Client: The target is a DUF3088 domain-containing protein from Pseudodesulfovibrio, and the site spans strands, a helix and nearby loops.

Target sequence: MKDILFLLRGDFTKDTIGPFYCPDCIALEGILSYFPELREKINVVYVDYDQPRKALVDVLGEENQSCPALVLANPAQAGGLGITVKKSQFRSFLDDQKDILHYLHQIHGTSRAAS

Starting minibinder: NNSSFNSSGLSNEEKREIIEQLEEILEPLEEAAEEVKKQSRNKATEVIYARLLLAIMDVSEAIEILEEEIAQ

Predicted complex (target, then binder):
Amino acid sequence: MKDILFLLRGDFTKDTIGPFYCPDCIALEGILSYFPELREKINVVYVDYDQPRKALVDVLGEENQSCPALVLANPAQAGGLGITVKKSQFRSFLDDQKDILHYLHQIHGTSRAAS
Amino acid sequence: NNSSFNSSGLSNEEKREIIEQLEEILEPLEEAAEEVKKQSRNKATEVIYARLLLAIMDVSEAIEILEEEIAQ
């Protein structure tokens, strides 16, 4: 079973102003670039900036549309890692970029951030 | 542990048969998800892809539950 990582697509506009990128998502893109084999271990779904973000709404409900978000296939693996697991629509997920990176480090052996 | 999930009325042989059927479903689901992922990226294909990934996750979880029941 593979986790599902939701990221904002590349660059985007906000009310015709831009281009912008998501600072939290870019950290995940950086890890995917350093550890390309990670794309074989998790599923990555890109969504556009504009709400409603239909794929996130369908998975996590209207109140949980932030990116990055990691939907956990095996929530027990997040136990004891000091990260916040949220629940919605019978799904367990992480919505904090630092928690997501910590989880990927622990479960998939990616590098951890230098302090 | 109360009666464990054997109260469902399924024998271990019936559980193994269901697992086999679910494993046969996973392969074409995964192939369909990969095909959708390869298509042009727009909002409709992203929603379809996410829905297929959820279906794969839920079927895989059902298999895991049945395997745990057999193993106890």
């Amino acid at each position: 079973m593979k986790d599902i990582l939701f990221l904002l697509r590349g660059d985007f506009t906000k009310d015709t102003i831009g281009p912008f990128y998501c600072p939290d998502c870019i950290a995940l893109e950086g890890i995917l670039s350093y550890f390309p084999e990670l794309r074989e271990k998790i599923n990555v779904v890109y969504v556009d900036y504009d709400q409603p973000r239909k794929a996130l709404v369908d998975v996590l409900g209207e109140e949980n549309q932030s990116c990055p978000a990691l939907v956990l296939a095996n929530p027990a693996q997040a136990g004891g890692l000091g990260i916040t697991v949220k629940k919605s629509q019978f799904r367990s997920f992480l919505d904090d970029q630092k928690d997501i990176l910590h989880y990927l480090h622990q479960i998939h052996g990616t590098s951890r951030a230098a302090s | 542990n109360n009666s464990s999930f054997n109260s469902s009325g399924l024998s271990n042989e019936e559980k193994r048969e269901i697992i086999e059927q679910l494993e046969e479903i996973l392969e074409p689901l995964e192939e369909a998800a990969e095909e959708v992922k390869k298509q042009s990226r727009n909002k409709a294909t992203e929603v379809i892809y996410a829905r297929l990934l959820l279906a794969i996750m839920d079927v895989s979880e059902a298999i895991e539950i049945l395997e745990e029941e057999i193993a106890q």

Consultant: The binder's second helix lies across hydrophobic target residues I4, F6, V45 and V59, bordered by the target's charged R9, D48, K54, D58 and R91. All structures and outcomes here are computed predictions, plausible but untested by experiment.

Client: Binder E46 forms a salt bridge with target R9 but sits near target D48, while binder L54 rests on target V59 and R91. How does the E46→Q, L54→I mutant bind?

Consultant: About as well as the start, by prediction, so the start remains the incumbent, our best design so far. Binder Q46 hydrogen-bonds to the backbone of target Y46, and binder I54 adds target I4. Losing both attraction and repulsion may even out.

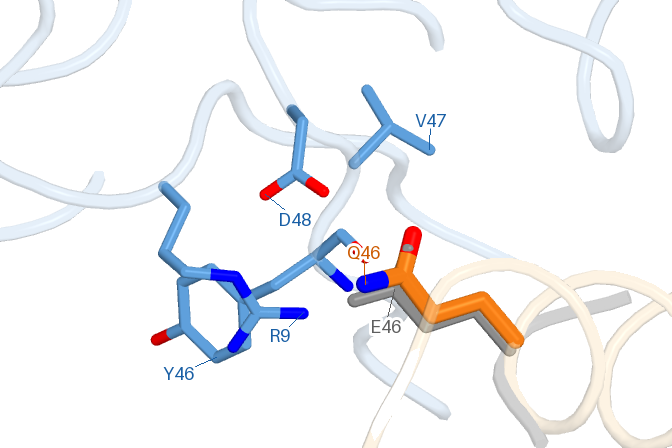
E46→Q near target R9, Y46 and D48, with the old side chain gray, the new one orange and target residues blue. Throughout, dashed lines are the polar contacts of just the one model drawn; the text goes by what most predictions agree on, which may be fewer bonds.

Client: Binder L53 lies against target I4 and N43. What does L53→R do alongside its neighbor's L54→V?

Consultant: The pair sharply erodes predicted binding, and no reliable pose emerges. A charge and a shorter side chain probably suit this hydrophobic patch poorly.

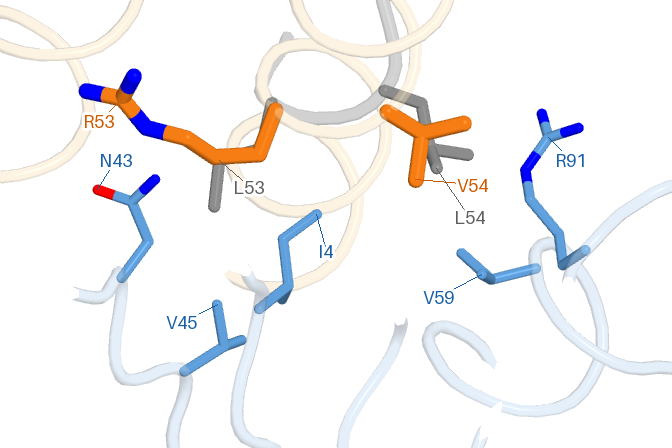
L53→R and L54→V near target I4, N43, V59 and R91.

Client: Binder loop residue S7 has no stable contact. Would S7→L with E46→Q raise or lower binding?

Consultant: Raise it, the predictions say, and both carry forward. Binder L7 still lacks a partner, but Q46 hydrogen-bonds to target D48, and binder R41 meets target R9. Relieving repulsion between acids may help, though neither replacement is isolated.

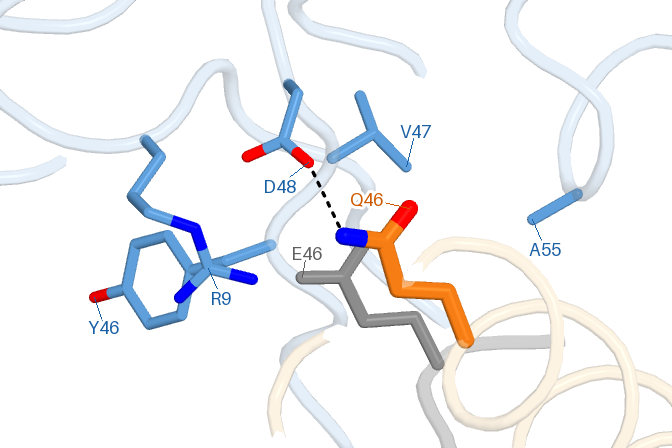
E46→Q near target R9 and D48.

Client: Binder Q46 now bonds to target D48, and binder M57 touches target I4, V71, L72 and A73. How does Q46→Y with M57→V compare?

Consultant: It is predicted to bind far more weakly, with no dependable placement. The ring might crowd the interface, or valine might leave a gap.

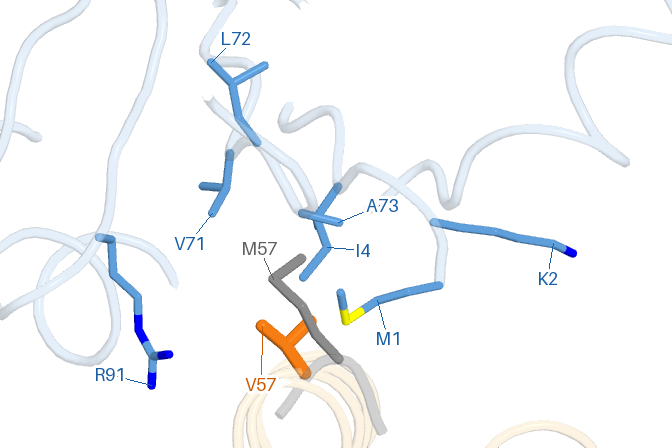
M57→V near target I4, V71, L72 and A73.

Client: Binder R41 leans on the similarly charged target R9, and binder V47 on target K54 and A55. What do R41→Q and V47→S change?

Consultant: They boost predicted binding and join the incumbent. Binder Q41 keeps target R9, S47 hydrogen-bonds to target D58, and binder K43 gains a bond to target D50's backbone. Less repulsion and added hydrogen bonding plausibly contribute.

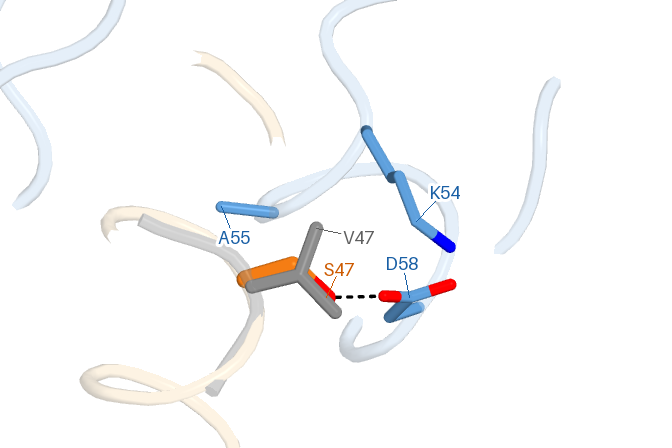
V47→S near target K54, A55 and D58.

Client: Binder Q41 touches target R9, and the binder's own D58 pairs with target R91. Which way do Q41→G and D58→R move binding?

Consultant: Steeply down, as modelled. Binder G41 only grazes target R9, and R58 puts positive charge beside target R91. Both likely hurt, even though binder E61 takes over the salt bridge.

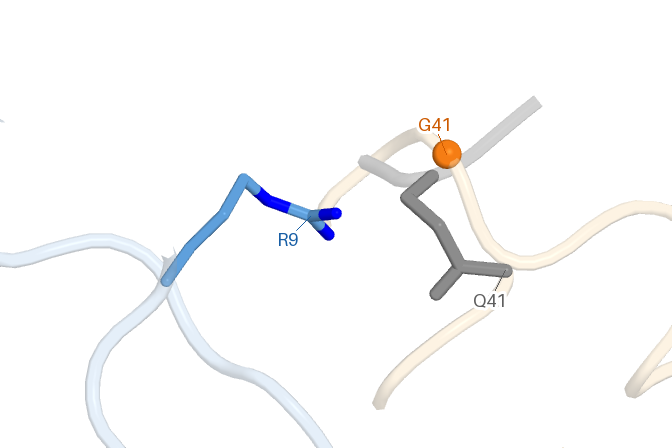
Q41→G beside target R9.

Client: Binder L53 and M57 both cover target I4. How does the L53→A, M57→G mutant bind?

Consultant: Far more weakly than the incumbent, by prediction, with no trustworthy pose. Trimming both probably removes packing, and glycine may loosen the helix.

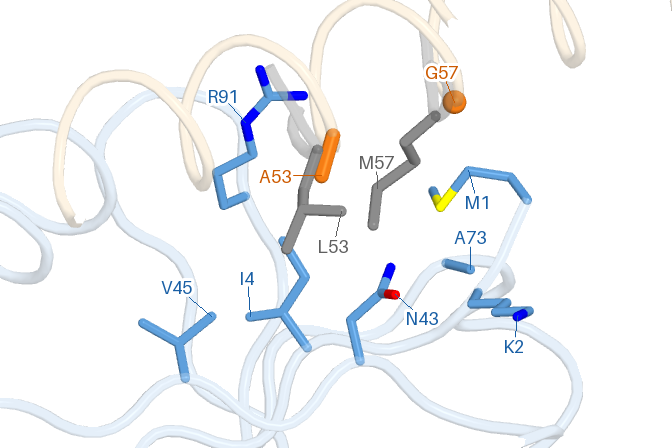
L53→A and M57→G near target I4, N43 and A73.

Client: Binder S47 bonds to target D58, while L53 meets target I4 and N43. What is the effect of S47→A with L53→F?

Consultant: Predicted binding erodes severely, and the arrangement is uncertain. Alanine lacks the hydroxyl and phenylalanine may be too bulky; either could be responsible.

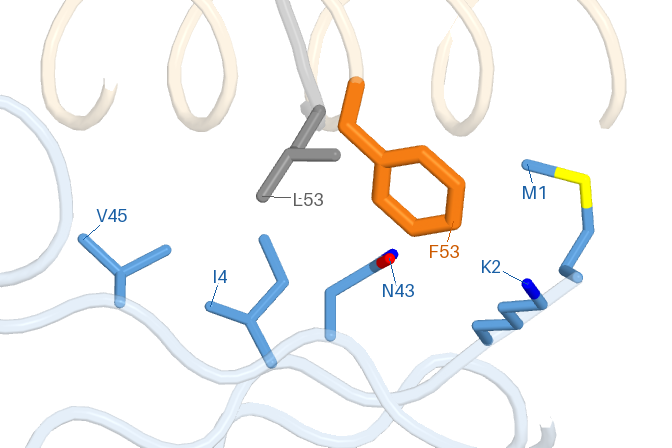
L53→F near target I4, N43 and V45.

Client: Binder L54 contacts target V59 and R91, and binder E61 contacts target M1. Would L54→E with E61→P raise or lower binding?

Consultant: It is expected to lower it, although binder E54 gains a salt bridge to target R91 and P61 retains target M1. Partly burying a charge, or putting proline in a helix, may cost more.

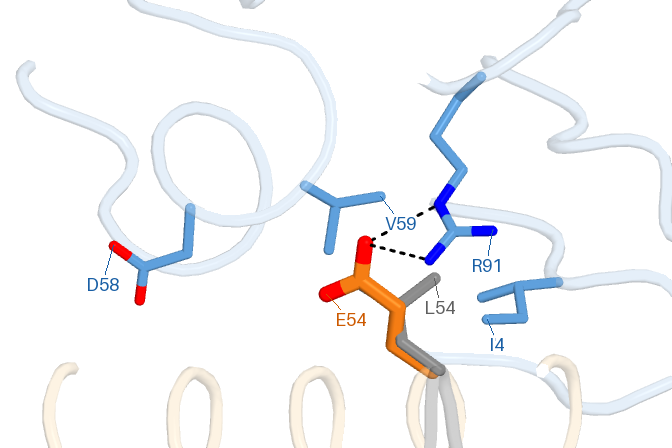
L54→E near target V59 and R91.

Client: Binder K43 bonds to the backbone of target D50 and P52, and binder R51 pairs with target D58. How does K43→D with R51→Q compare?

Consultant: Predicted binding is about the same, so the incumbent stays. Binder D43 sits against acidic target D48, and binder Q51 only brushes target D58 and V59. These poorer-looking contacts don't explain the tolerance.

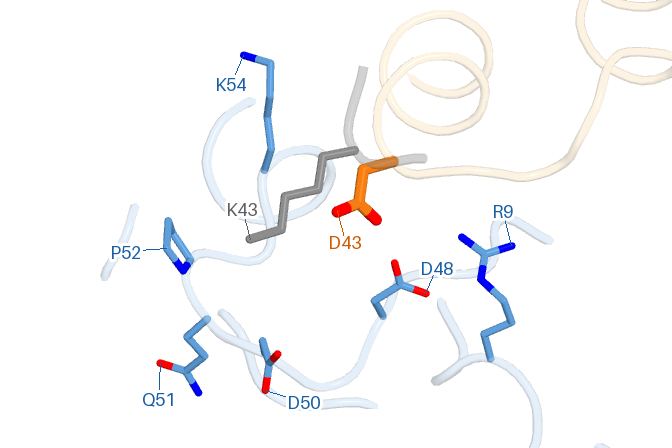
K43→D near target D48, D50 and P52.

Client: Binder S47 meets target K54 and D58, and L54 meets target V59 and R91. What do S47→V and L54→I do?

Consultant: They erode modelled binding. Binder V47 adds target A55 and I54 adds target I4, but hydrogen bonds to target D58 and D50 disappear, which may matter more.

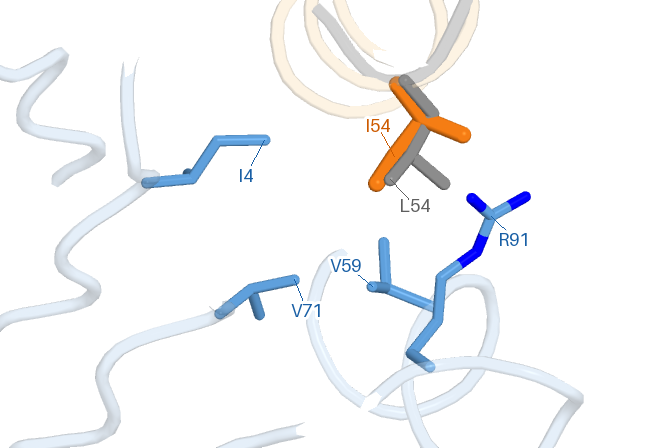
L54→I near target I4, V59 and R91.

Client: Binder Y49 rests on target V45, and binder A50 on target F6. Does binding rise or fall with Y49→N and A50→W?

Consultant: It is predicted to fall greatly, leaving no clear pose. Tryptophan probably overfills alanine's space, while asparagine gives up aromatic packing.

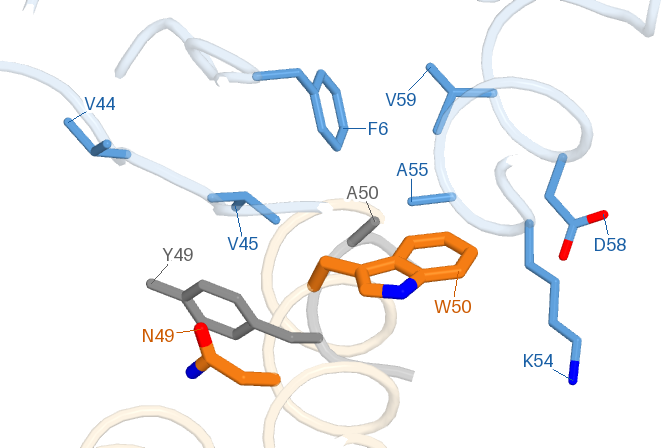
Y49→N and A50→W near target F6 and V45.

Client: In the incumbent, binder Q46 bonds to target Y46's backbone and touches target V47. How does Q46→M bind when paired with L54→I?

Consultant: More weakly, by prediction. Binder M46 makes only glancing contacts, I54 again adds target I4, and binder K43 loses its bond to target D50. Lost hydrogen bonds are a plausible cause.

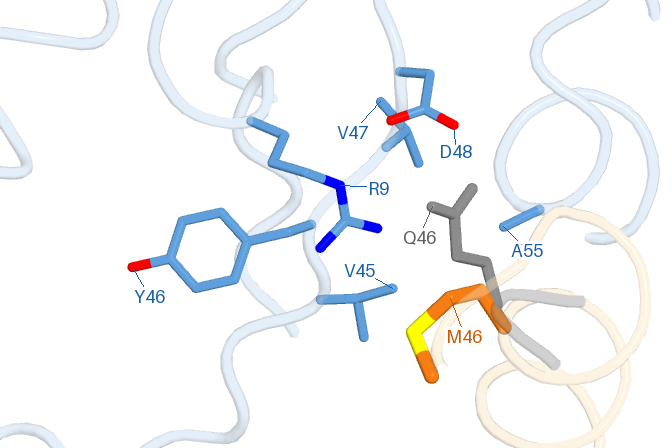
Q46→M near target R9, V45, Y46 and A55.

Client: Binder Q46 and S47 bond to target Y46 and D58, respectively. How do Q46→L and S47→R change things?

Consultant: They erode computed binding. Binder L46 lies on target V45, V47 and A55; binder R47 pairs with target D58 but approaches positive target K54. That repulsion, and binder K43's lost backbone bonds, may outweigh the gains.

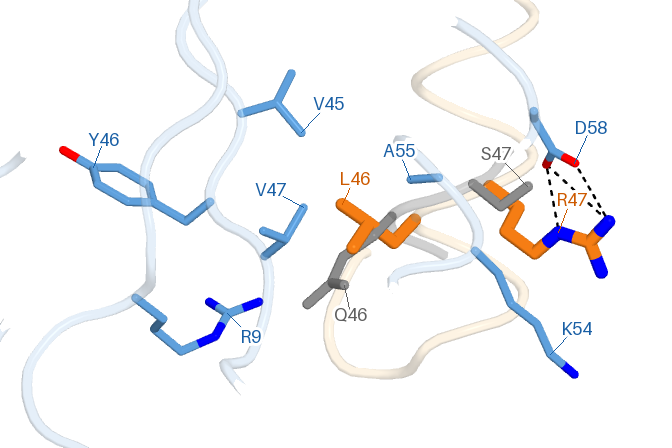
Q46→L and S47→R near target V45, K54, A55 and D58.

Client: With binder K43 holding the target's D50 and P52, and R51 its D58, would K43→F and R51→K raise or lower binding?

Consultant: Lower it, the predictions suggest. Binder F43 skims target P52 and K54, and binder K51 hardly reaches target D58. Lost polar contacts can't be the whole explanation, since K43→D with R51→Q is tolerated.

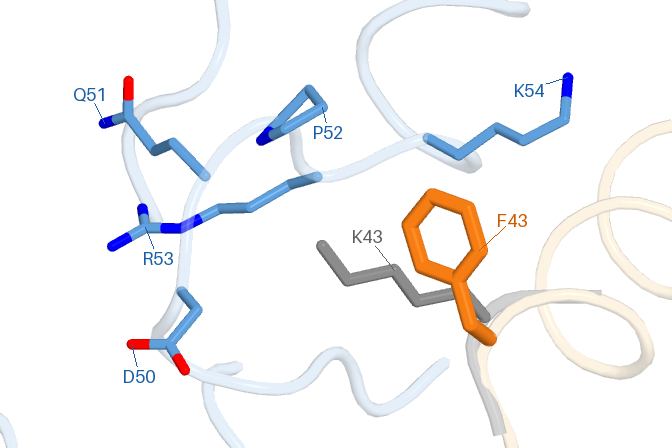
K43→F near target D50, P52 and K54.

Client: Binder Q41 lies against target R9, and K43 holds that same target loop. How does the Q41→K, K43→G mutant bind?

Consultant: Less tightly, as modelled. Binder K41 bonds through its backbone to target R9, while binder G43 has no lasting contact. Glycine's flexibility or renewed positive charge near target R9 could be the cost.

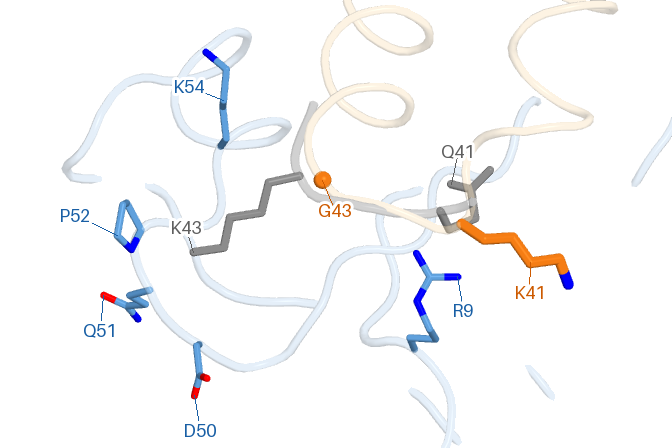
Q41→K and K43→G near target R9, D50 and P52.

Client: Binder loop residue Q39 has no stable partner, and M57 touches target I4, L72 and A73. What do Q39→L and M57→N do?

Consultant: They boost predicted binding, and both are kept. Binder N57 touches target M1 and hydrogen-bonds to target K2's backbone, while binder L39 finds no steady contact. The new bond may help, but neither replacement is tested alone.

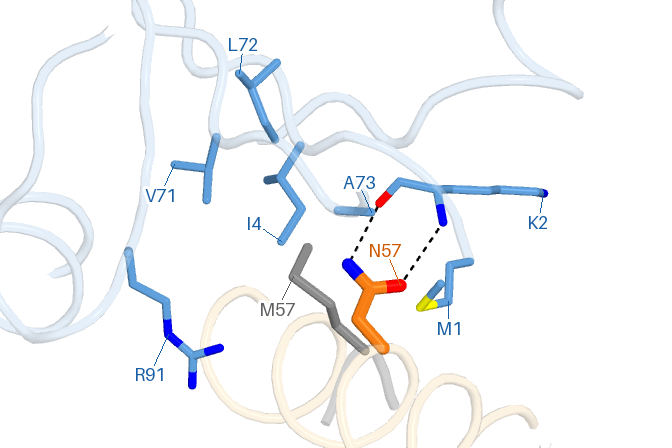
M57→N near target M1, K2, I4 and A73.

Client: Which design is best overall?

Consultant: That mutant, predicted to bind far better than the start. It carries S7→L, Q39→L, R41→Q, E46→Q, V47→S and M57→N.

Final sequence: NNSSFNLSGLSNEEKREIIEQLEEILEPLEEAAEEVKKLSQNKATQSIYARLLLAINDVSEAIEILEEEIAQ

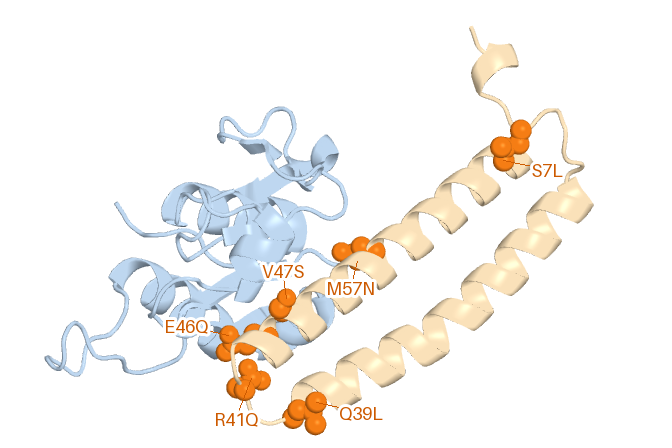
The final complex, with the target pale blue, the binder pale orange and side chains that differ from the start as orange spheres.

Client: What does this target want from a binder?

Consultant: The predictions favor a closely fitted hydrophobic center: binder Y49 on target V45, small A50 on target F6, and leucines 53 and 54 over target I4 and V59. Around it, they favor neutral polar binder residues: Q41 by target R9, Q46 by target Y46 and D48, S47 by target D58, and N57 by target K2's backbone. Binder K43, R51 and D58 complement target D50, D58 and R91, respectively, though the first two pairings appear less essential.

Because replacements come in pairs, individual preferences remain inferences. Still, the predictions disfavor bulk, charge or truncation in the center, hydrophobic replacements at binder positions 46 and 47, positive charge facing target R9 or R91, and glycine or proline in the binding helix.